The target is the HTH luxR-type domain-containing protein from Rhodobacterales, and the binder is a nanobody; residues are numbered sequentially along each chain shown.

Target sequence: MVAAPQVITDDLPADTQSVTFEKVNAGMTVLRRLETGPLPDVMLLDFDFPGFTGLKGIQTVRALLGTRPLGAVVPGAPLELARRLLAVGADAVLPVATPGVALRAAVSLLAAGQRFVIVAPTARPEGHSAAEPLSERELQVLEGICDGLQNKEIAHAFHVQEVTVKMHVRAIIRKLGARNRTQAAMIARDLGIV
Starting nanobody sequence: QVQLVESGGGLVQAGGSLRLSCAASGSTSSIQLVGWYRQAPGKERELVAAIVIDNGSTYYADSVKGRFTISRDNAKNTVYLQMNSLKPEDTAVYYCAAYDFSRPANYWGQGTQVTVSS

The two are predicted to dock like this:
């Protein structure tokens, strides 16, 4: 089962390796399948998948999936996030931008019971330190992100509109040189900002 | 820019052994996954074995388990496929593939012919 909307599986030949890719885009479909349906042989879960986000999402799926292979799909992982994903129950960590040939090889490794991390390099974190400093409000929002809060939860905590939090999240992502809010949280921890 | 060169193919009798080499050159530091593929005439290309460079985790297709061994020499930037107890069904062109997750990019070798006579 591939609960990762950004992962492209449509061009993979399913018949040459006896591997069938089942793509799922809805959290309720994942939950129903894991609670009542036949469990998949292997599962890939996007770190940002709705209803199963972050480290908590991986923990929840691990509990429902039992001992079956579980891969976390991330937009790019510093080694620290990859270690945490493995610690909470992932068997493998894969980049979102995994092309079909490499994806098939990685899924075959995972199905064989192997544990591994394949990350996009984070060899250039200096672009994160060289930009503008974060404002006080941006640091507060970043703490909420690192604590796993949603934008509306952060907005509630600071008595502001959710759109205001979205603006701060965009600024944080830009100033840290991150691709998304998940990477921004990882950079913040790696640099000791929060 | 990564270049892959396979070597070690040839003609061998059934029950014999061959060792394939996949030598990588160029900017190889970001290669994290290497696979051996084969393609027999009139058939689709199939994954035979794969290795994760950093931790040595391996995969084997069921058709080759117990007969083939994938290994690496990181000092030489080379991945090997030791093929034992060869069968006529193993006759194919064998390709190595490397994946660089930093660019990202896939790199393929030219292929090496393996022919197993009965």
């Amino acid at each position: 089962m591939v609960a990762a909307p950004q992962v492209i599986t449509d061009d993979l030949p399913a018949d040459t390796q006896s591997v069938t890719f089942e793509k799922v885009n809805a959290g309720m479909t994942v939950l129903r399948r894991l609670e009542t349906g036949p469990l998949p042989d292997v599962m890939l879960l996007d770190f940002d998948f709705p209803g199963f986000t972050g480290l908590k999402g991986i923990q929840t799926v691990r509990a429902l999936l039992g001992t079956r292979p579980l891969g976390a799909v991330v937009p790019g992982a510093p080694l620290e996030l990859a270690r945490r994903l493995l610690a909470v129950g992932a068997d493998a960590v894969l980049p979102v931008a995994t092309p079909g040939v490499a994806l098939r090889a990685a899924v075959s490794l995972l199905a064989a019971g192997q544990r591994f991390v394949i990350v996009a390099p984070t060899a250039r974190p200096e672009g994160h330190s060289a930009a503008e400093p974060l404002s006080e409000r941006e640091l507060q929002v970043l703490e909420g992100i690192c604590d796993g809060l949603q934008n509306k939860e952060i907005a509630h905590a600071f008595h502001v509109q959710e759109v205001t939090v979205k603006m701060h999240v965009r600024a944080i992502i830009r100033k840290l040189g991150a691709r998304n809010r998940t990477q921004a949280a990882m950079i913040a921890r790696d640099l000791g900002i929060v | 820019q990564v270049q892959l060169v396979e070597s070690g193919g040839g003609l061998v009798q059934a029950g014999g052994s061959l060792r394939l080499s996949c030598a990588a050159s160029g900017s190889t530091s970001s290669i994290q996954l290497v696979g051996w593929y084969r393609q027999a005439p009139g058939k689709e290309r199939e994954l035979v074995a794969a290795i994760v460079i950093d931790n040595g985790s391996t995969y084997y297709a069921d058709s080759v388990k117990g007969r083939f061994t994938i290994s690496r020499d990181n000092a030489k930037n080379t991945v090997y496929l030791q093929m034992n107890s060869l069968k006529p069904e193993d006759t194919a062109v064998y390709y190595c593939a490397a994946y660089d997750f930093s660019r990202p990019a896939n790199y393929w070798g030219q292929g090496t012919q393996v022919t197993v006579s009965s």

All structures here are computed, and each reported effect rests on how a structure prediction model scored the interface, not on a measurement.

### Step 1: S102A

The edit shortened a CDR3 serine to alanine, removing its hydroxyl. In the baseline, Ser102 packed on the target's Pro121 and made no hydrogen bond to the target.

Predicted binding was reduced, and Ser102 stayed in the baseline. The model did not settle on a reliable placement for the variant, so no new contacts can be described. The single contact of Ser102 does not explain why losing so small a group should matter.

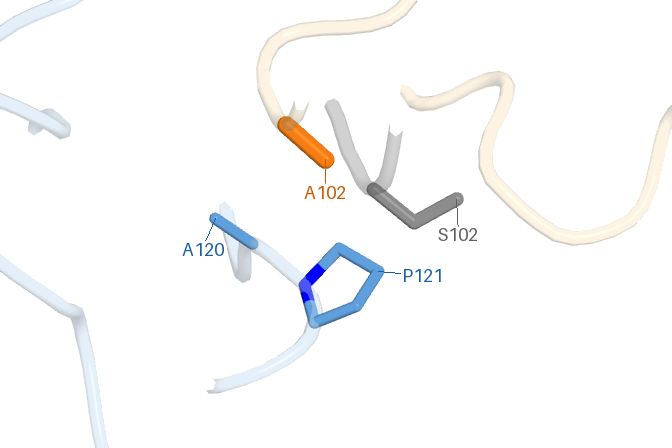
The close-up of S102A shows the old side chain in gray, the new one in orange and the target's Ala120 and Pro121 in blue. The close-ups each come from a single predicted structure, whose polar contacts are dashed; the text counts only contacts that most of the models share.

### Step 2: T58L/Y99V

Two edits came together. In CDR2, Thr58, which made only slight contact with the target's Leu109 and Gln114, became the larger, greasy leucine. In CDR3, Tyr99 became valine. The tyrosine had packed on the target's Pro99 and Ala102, and its side chain had hydrogen-bonded to the backbone of Ala97.

The pair was computed to be unfavorable, and neither edit was carried forward. The variant's pose was uncertain. Valine has neither an aromatic ring nor a hydroxyl, so it could not have replaced all that Tyr99 did, but the two edits were not separated and the loss cannot be assigned to either.

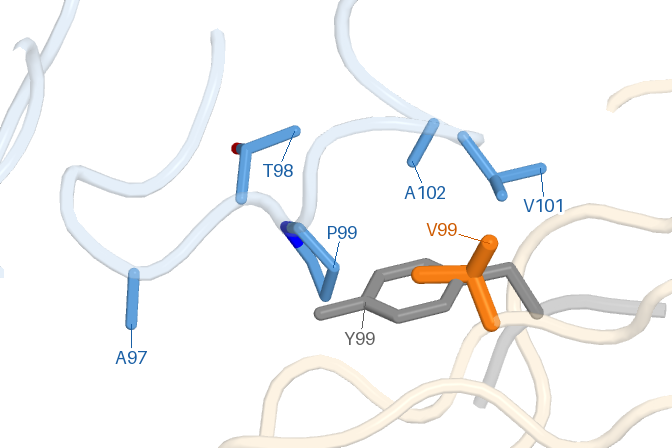
The close-up shows Y99V beside the target's Ala97, Thr98, Pro99, Val101 and Ala102.

### Step 3: Y59R

Tyr59, in CDR2, packed on the target's Ser108 and Leu109, which lie on a helix. The edit exchanged its aromatic ring for a long, positively charged chain.

The modelled interaction became weaker, and the baseline kept Tyr59. No dependable contacts were predicted for Arg59. A likely reason is that a full charge is poorly matched to the hydrophobic side chain of Leu109.

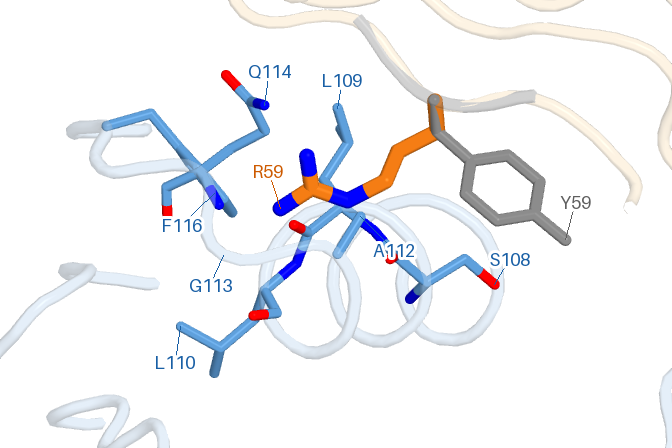
The close-up shows Y59R, laid onto the earlier design's pose, with the target's Ser108, Leu109, Leu110, Ala112, Gly113, Gln114 and Phe116.

### Step 4: N55F

Asn55, also in CDR2, used its side chain to hydrogen-bond to the backbone of the target's Arg115, in a loop. The edit put a large aromatic ring in place of this small polar group.

Predicted binding was essentially unchanged, so the baseline kept Asn55. Phe55 packed on the target's Arg115, Phe116 and Val117, while the binder's Val52 gained contact with Ile118 and lost Leu109. The broader packing probably offset the lost hydrogen bond.

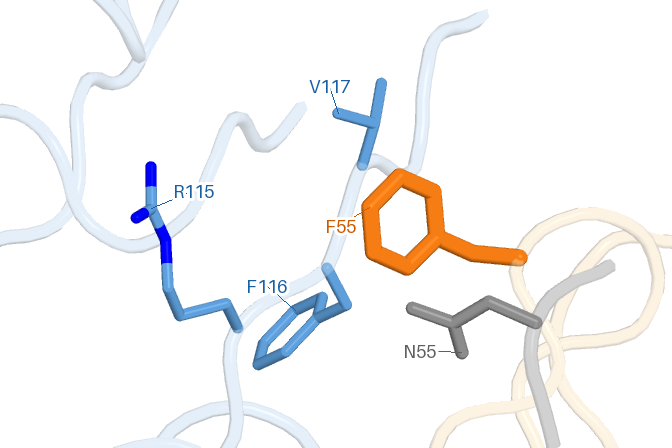
The close-up shows N55F with the target's Arg115, Phe116 and Val117.

### Step 5: N55D

The same residue, Asn55, with its hydrogen bond to the backbone of the target's Arg115, was changed to aspartate. The side chain is nearly the same size but carries a negative charge instead of a neutral amide.

The edit was expected to reduce affinity, and Asn55 remained. The variant had no trustworthy pose. The contacts do not explain the result: a nearby arginine might even have been expected to welcome a negative charge.

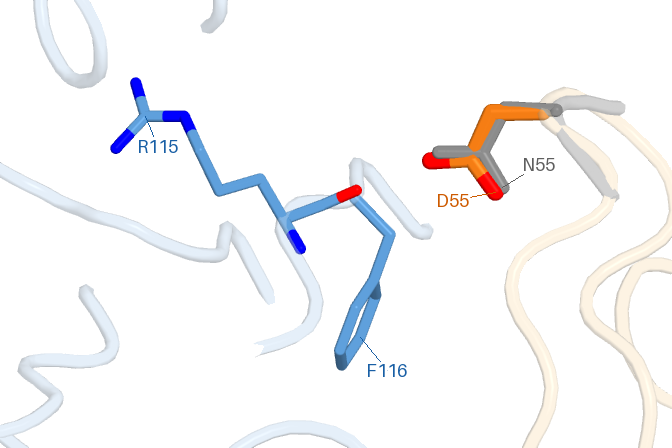
The close-up shows N55D, laid onto the earlier design's pose, with the target's Arg115 and Phe116.

### Step 6: F101M/N106E

Both edits fell in CDR3. Phe101 packed on the target's Pro95, Thr98 and Ile118, and became methionine, which is flexible and not aromatic. Asn106, lying only loosely against the target's Pro99, Val101 and Ala102, became the longer, negatively charged glutamate.

Predicted binding was improved, and both edits entered the baseline. Met101 packed on Ile118 and Ala120, and Glu106 packed on Val101. The longer side chain at 106 may have helped it reach Val101, but the gain belongs to the pair, since neither edit was modelled alone.

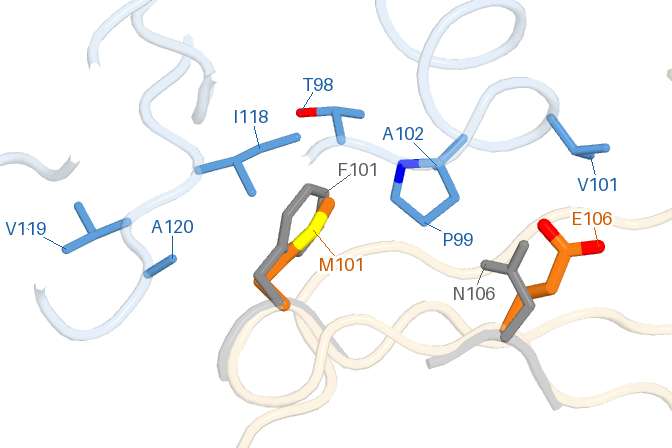
The close-up shows F101M and N106E with the target's Thr98, Pro99, Val101, Ala102, Ile118, Val119 and Ala120.

### Step 7: Q32E

In CDR1, Gln32 packed on the target's Ile118, and its side chain hydrogen-bonded to the backbone of Val119. The edit replaced its neutral amide with a carboxylate of similar size.

The modelled interaction became much weaker, and Gln32 was retained. No reliable contacts were predicted for Glu32. Since size hardly changed, the likely culprit is the negative charge, placed against hydrophobic Ile118.

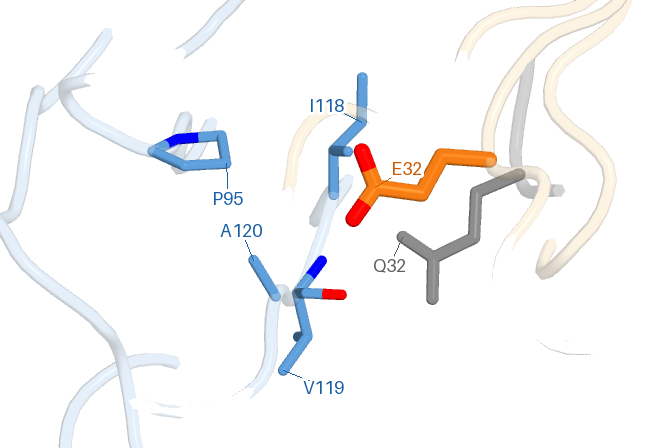
The close-up shows Q32E, laid onto the earlier design's pose, with the target's Pro95, Ile118, Val119 and Ala120.

### Step 8: E106W

Glu106, now part of the baseline, packed on the target's Val101. The edit replaced it with tryptophan, the bulkiest natural side chain, and removed the charge.

The edit was computed to be strongly unfavorable, and Glu106 stayed. The model gave no dependable position for Trp106. The ring system was probably too large for the space beside Val101.

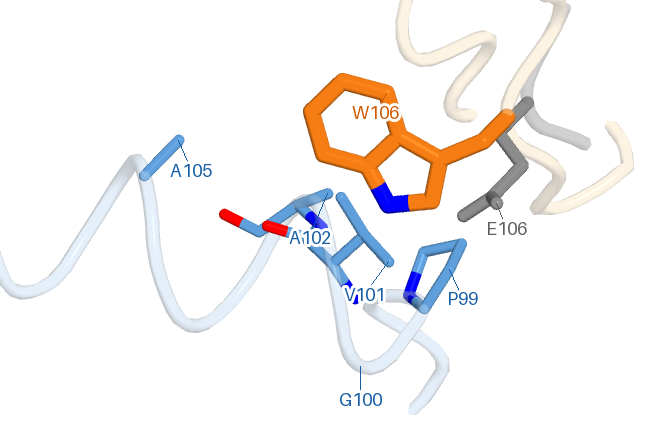
The close-up shows E106W, laid onto the earlier design's pose, with the target's Pro99, Gly100, Val101, Ala102 and Ala105.

### Step 9: Y59I

Tyr59 still packed on the target's Ser108 and Leu109. Here it became isoleucine, a smaller, branched side chain that is wholly hydrophobic.

A large drop in affinity was expected, and the baseline again kept Tyr59. The variant's placement was unreliable. Isoleucine could in principle suit Leu109, but it offers no polar group to Ser108, which may be part of the reason.

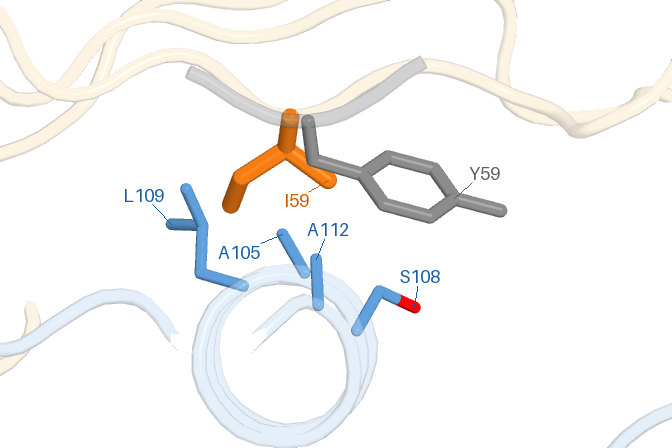
The close-up shows Y59I, laid onto the earlier design's pose, with the target's Ala105, Ser108, Leu109 and Ala112.

### Step 10: Y59T

At the same position, with the same packing on the target's Ser108 and Leu109, Tyr59 became threonine. This side chain is also small and branched, but it carries a hydroxyl.

The edit was expected to enhance affinity, and Thr59 joined the baseline. It kept the packing on both residues and added side-chain hydrogen bonds to Ser108 and to that residue's backbone. Nearby, the backbone of the binder's Thr58 gained a hydrogen bond to Gln114, while Gln32 lost its bond to the backbone of Val119. A small polar side chain probably suits Ser108 while still fitting against Leu109.

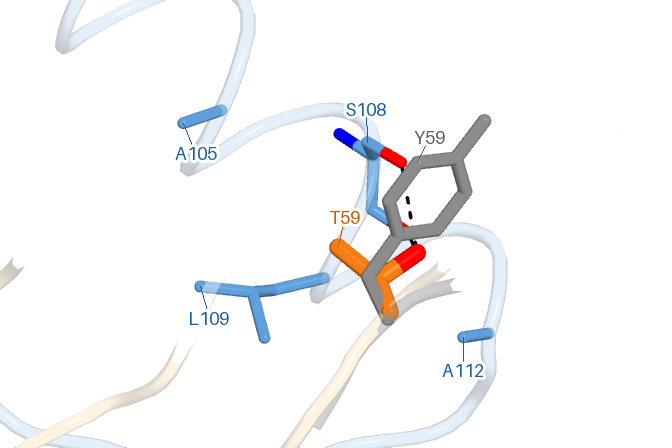
The close-up shows Y59T with the target's Ala105, Ser108, Leu109 and Ala112.

### Step 11: Y99F

In the current baseline, Tyr99 packed on the target's Pro95, Pro99 and Ala102, and its earlier hydrogen bond to Ala97 was no longer present. The edit removed the hydroxyl and kept the ring.

The modelled interaction became stronger, and Phe99 was carried forward. It packed on Val101 and Ala102. Elsewhere, Met101 lost contact with Val119 and Ala120, and Glu106 lost Pro99. A purely hydrophobic ring probably suits this greasy surface, although the contact changes alone do not account for the gain.

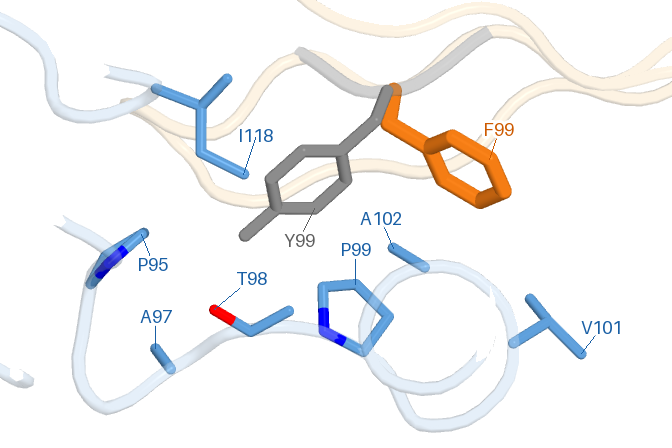
The close-up shows Y99F with the target's Pro95, Ala97, Thr98, Pro99, Val101, Ala102 and Ile118.

### Step 12: L33Y

Leu33, in CDR1, packed on the target's Ala102, a small helix residue. The edit introduced a longer aromatic side chain ending in a hydroxyl.

Predicted binding was greatly reduced, and Leu33 remained. Tyr33 had no dependable pose. It was probably too bulky for a position that faces the helix closely.

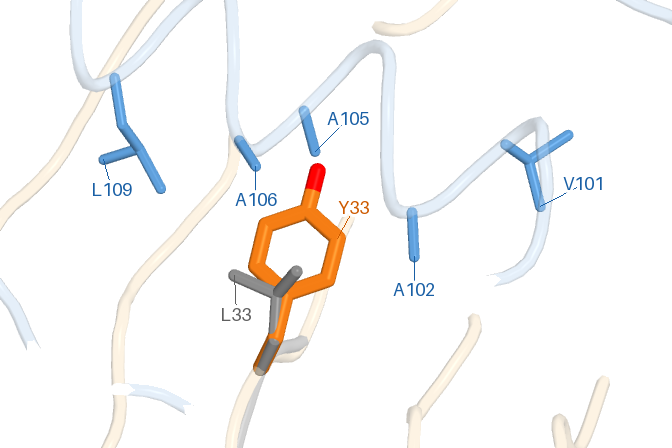
The close-up shows L33Y, laid onto the earlier design's pose, with the target's Val101, Ala102, Ala105, Ala106 and Leu109.

### Step 13: S57D

In CDR2, Ser57 packed on the target's Gln114, and its side chain hydrogen-bonded to that residue. The edit put a larger, negatively charged aspartate there.

The edit was computed to be highly unfavorable, and Ser57 was kept. No contacts could be assigned to Asp57 with confidence. The added size and charge probably disturbed the fit against neutral Gln114.

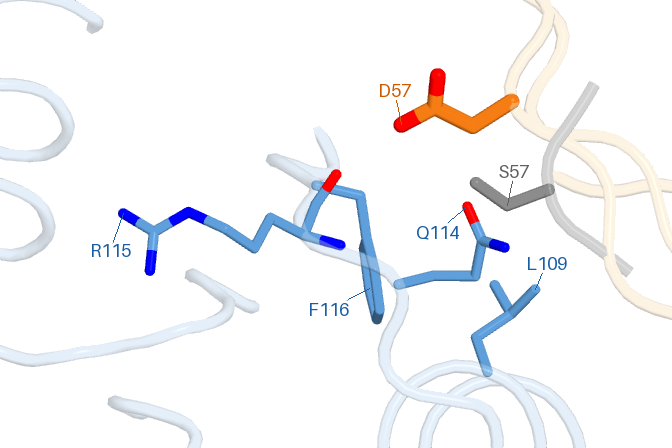
The close-up shows S57D with the target's Leu109, Gln114, Arg115 and Phe116.

### Step 14: V52D/T59D

Both edits placed aspartate in CDR2. Val52 packed on the target's Leu109 and Phe116. Thr59 packed on Ser108 and Leu109 and hydrogen-bonded to Ser108, including its backbone.

The modelled interaction became far weaker, and neither edit was kept. The pose was again uncertain. Two negative charges near Leu109 and Phe116 are a plausible cause, though the share of each edit is unknown.

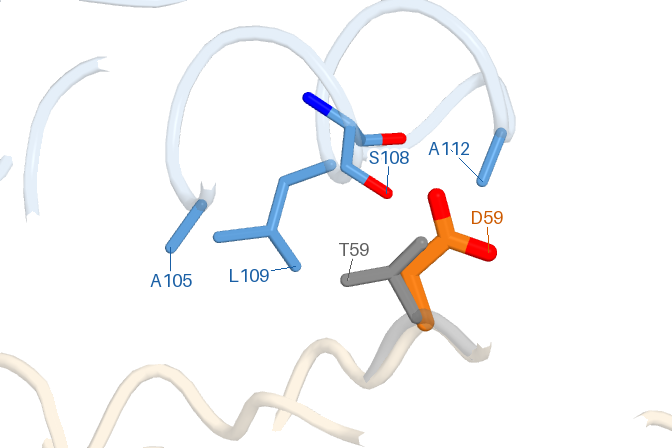
The close-up shows T59D, laid onto the earlier design's pose, with the target's Ala105, Ser108, Leu109 and Ala112.

### Step 15: M101V/P104L

Two CDR3 edits were combined. Met101, which packed on the target's Pro95 and Ile118, became the shorter, branched valine. Pro104, which packed on Ala97, became leucine, a more flexible hydrophobic residue.

Predicted binding was improved, and both edits were carried forward. Val101 packed on Ile118, Val119 and Ala120, and Leu104 on Pro95. The binder's Phe99 gained Pro95, Thr98 and Pro99 but lost Val101. The broader hydrophobic contact probably helped, but the gain cannot be divided between the edits.

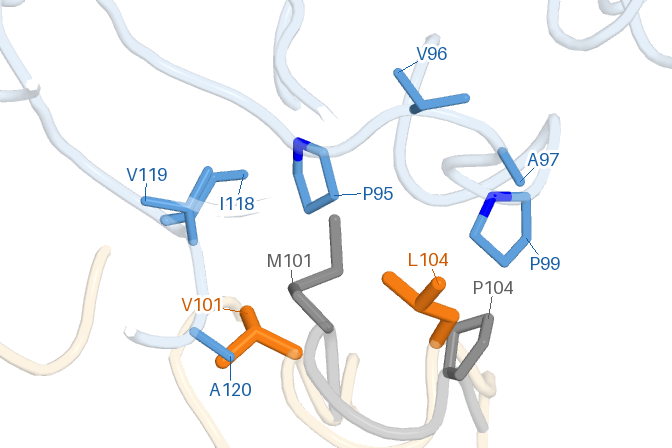
The close-up shows M101V and P104L with the target's Pro95, Val96, Ala97, Pro99, Ile118, Val119 and Ala120.

### The overall best design

The design from step 15 was the overall best, with predicted binding far better than at the start. It carried Y59T, Y99F, F101V, P104L and N106E.

Final nanobody sequence: QVQLVESGGGLVQAGGSLRLSCAASGSTSSIQLVGWYRQAPGKERELVAAIVIDNGSTTYADSVKGRFTISRDNAKNTVYLQMNSLKPEDTAVYYCAAFDVSRLAEYWGQGTQVTVSS

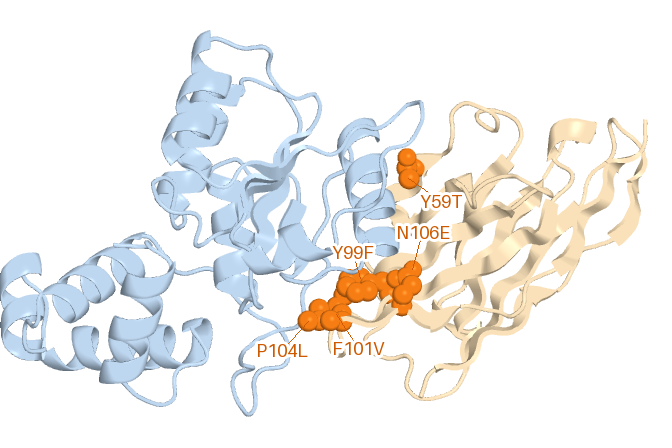
The whole final complex shows the target in pale blue and the binder in pale orange, with the side chains that differ from the start as orange spheres.

### What this target wants from a binder

The predictions favor a mostly hydrophobic CDR3. Position 99 favored phenylalanine, which in the final model met Pro95, Thr98, Pro99, Ala102 and Ile118 of the target. Position 101 accepted compact or flexible hydrophobic residues, ending with valine against Ile118, Val119 and Ala120. Leucine at 104 packed on Pro95. The preferences at 101 and 104 remain tentative because those edits always came with others. At 106, glutamate was favored over tryptophan, while its advantage over asparagine was seen only alongside F101M.

Against the helix, the predictions favored leucine at 33 and a small side chain with a hydroxyl at 59, where threonine served both Ser108 and Leu109. Arginine and isoleucine each did worse than tyrosine there.

Around the loop from Gln114 to Ala120, neutral side chains were favored: serine at 57, glutamine at 32, and asparagine or phenylalanine at 55. Aspartate or glutamate at these positions was predicted to weaken binding. Valine at 52 packed on Leu109 and Phe116, and its replacement by aspartate failed only as part of a pair. Overall, the predictions advise against negative charge in CDR1 and CDR2 at this interface, and against extra bulk at 33 and 106.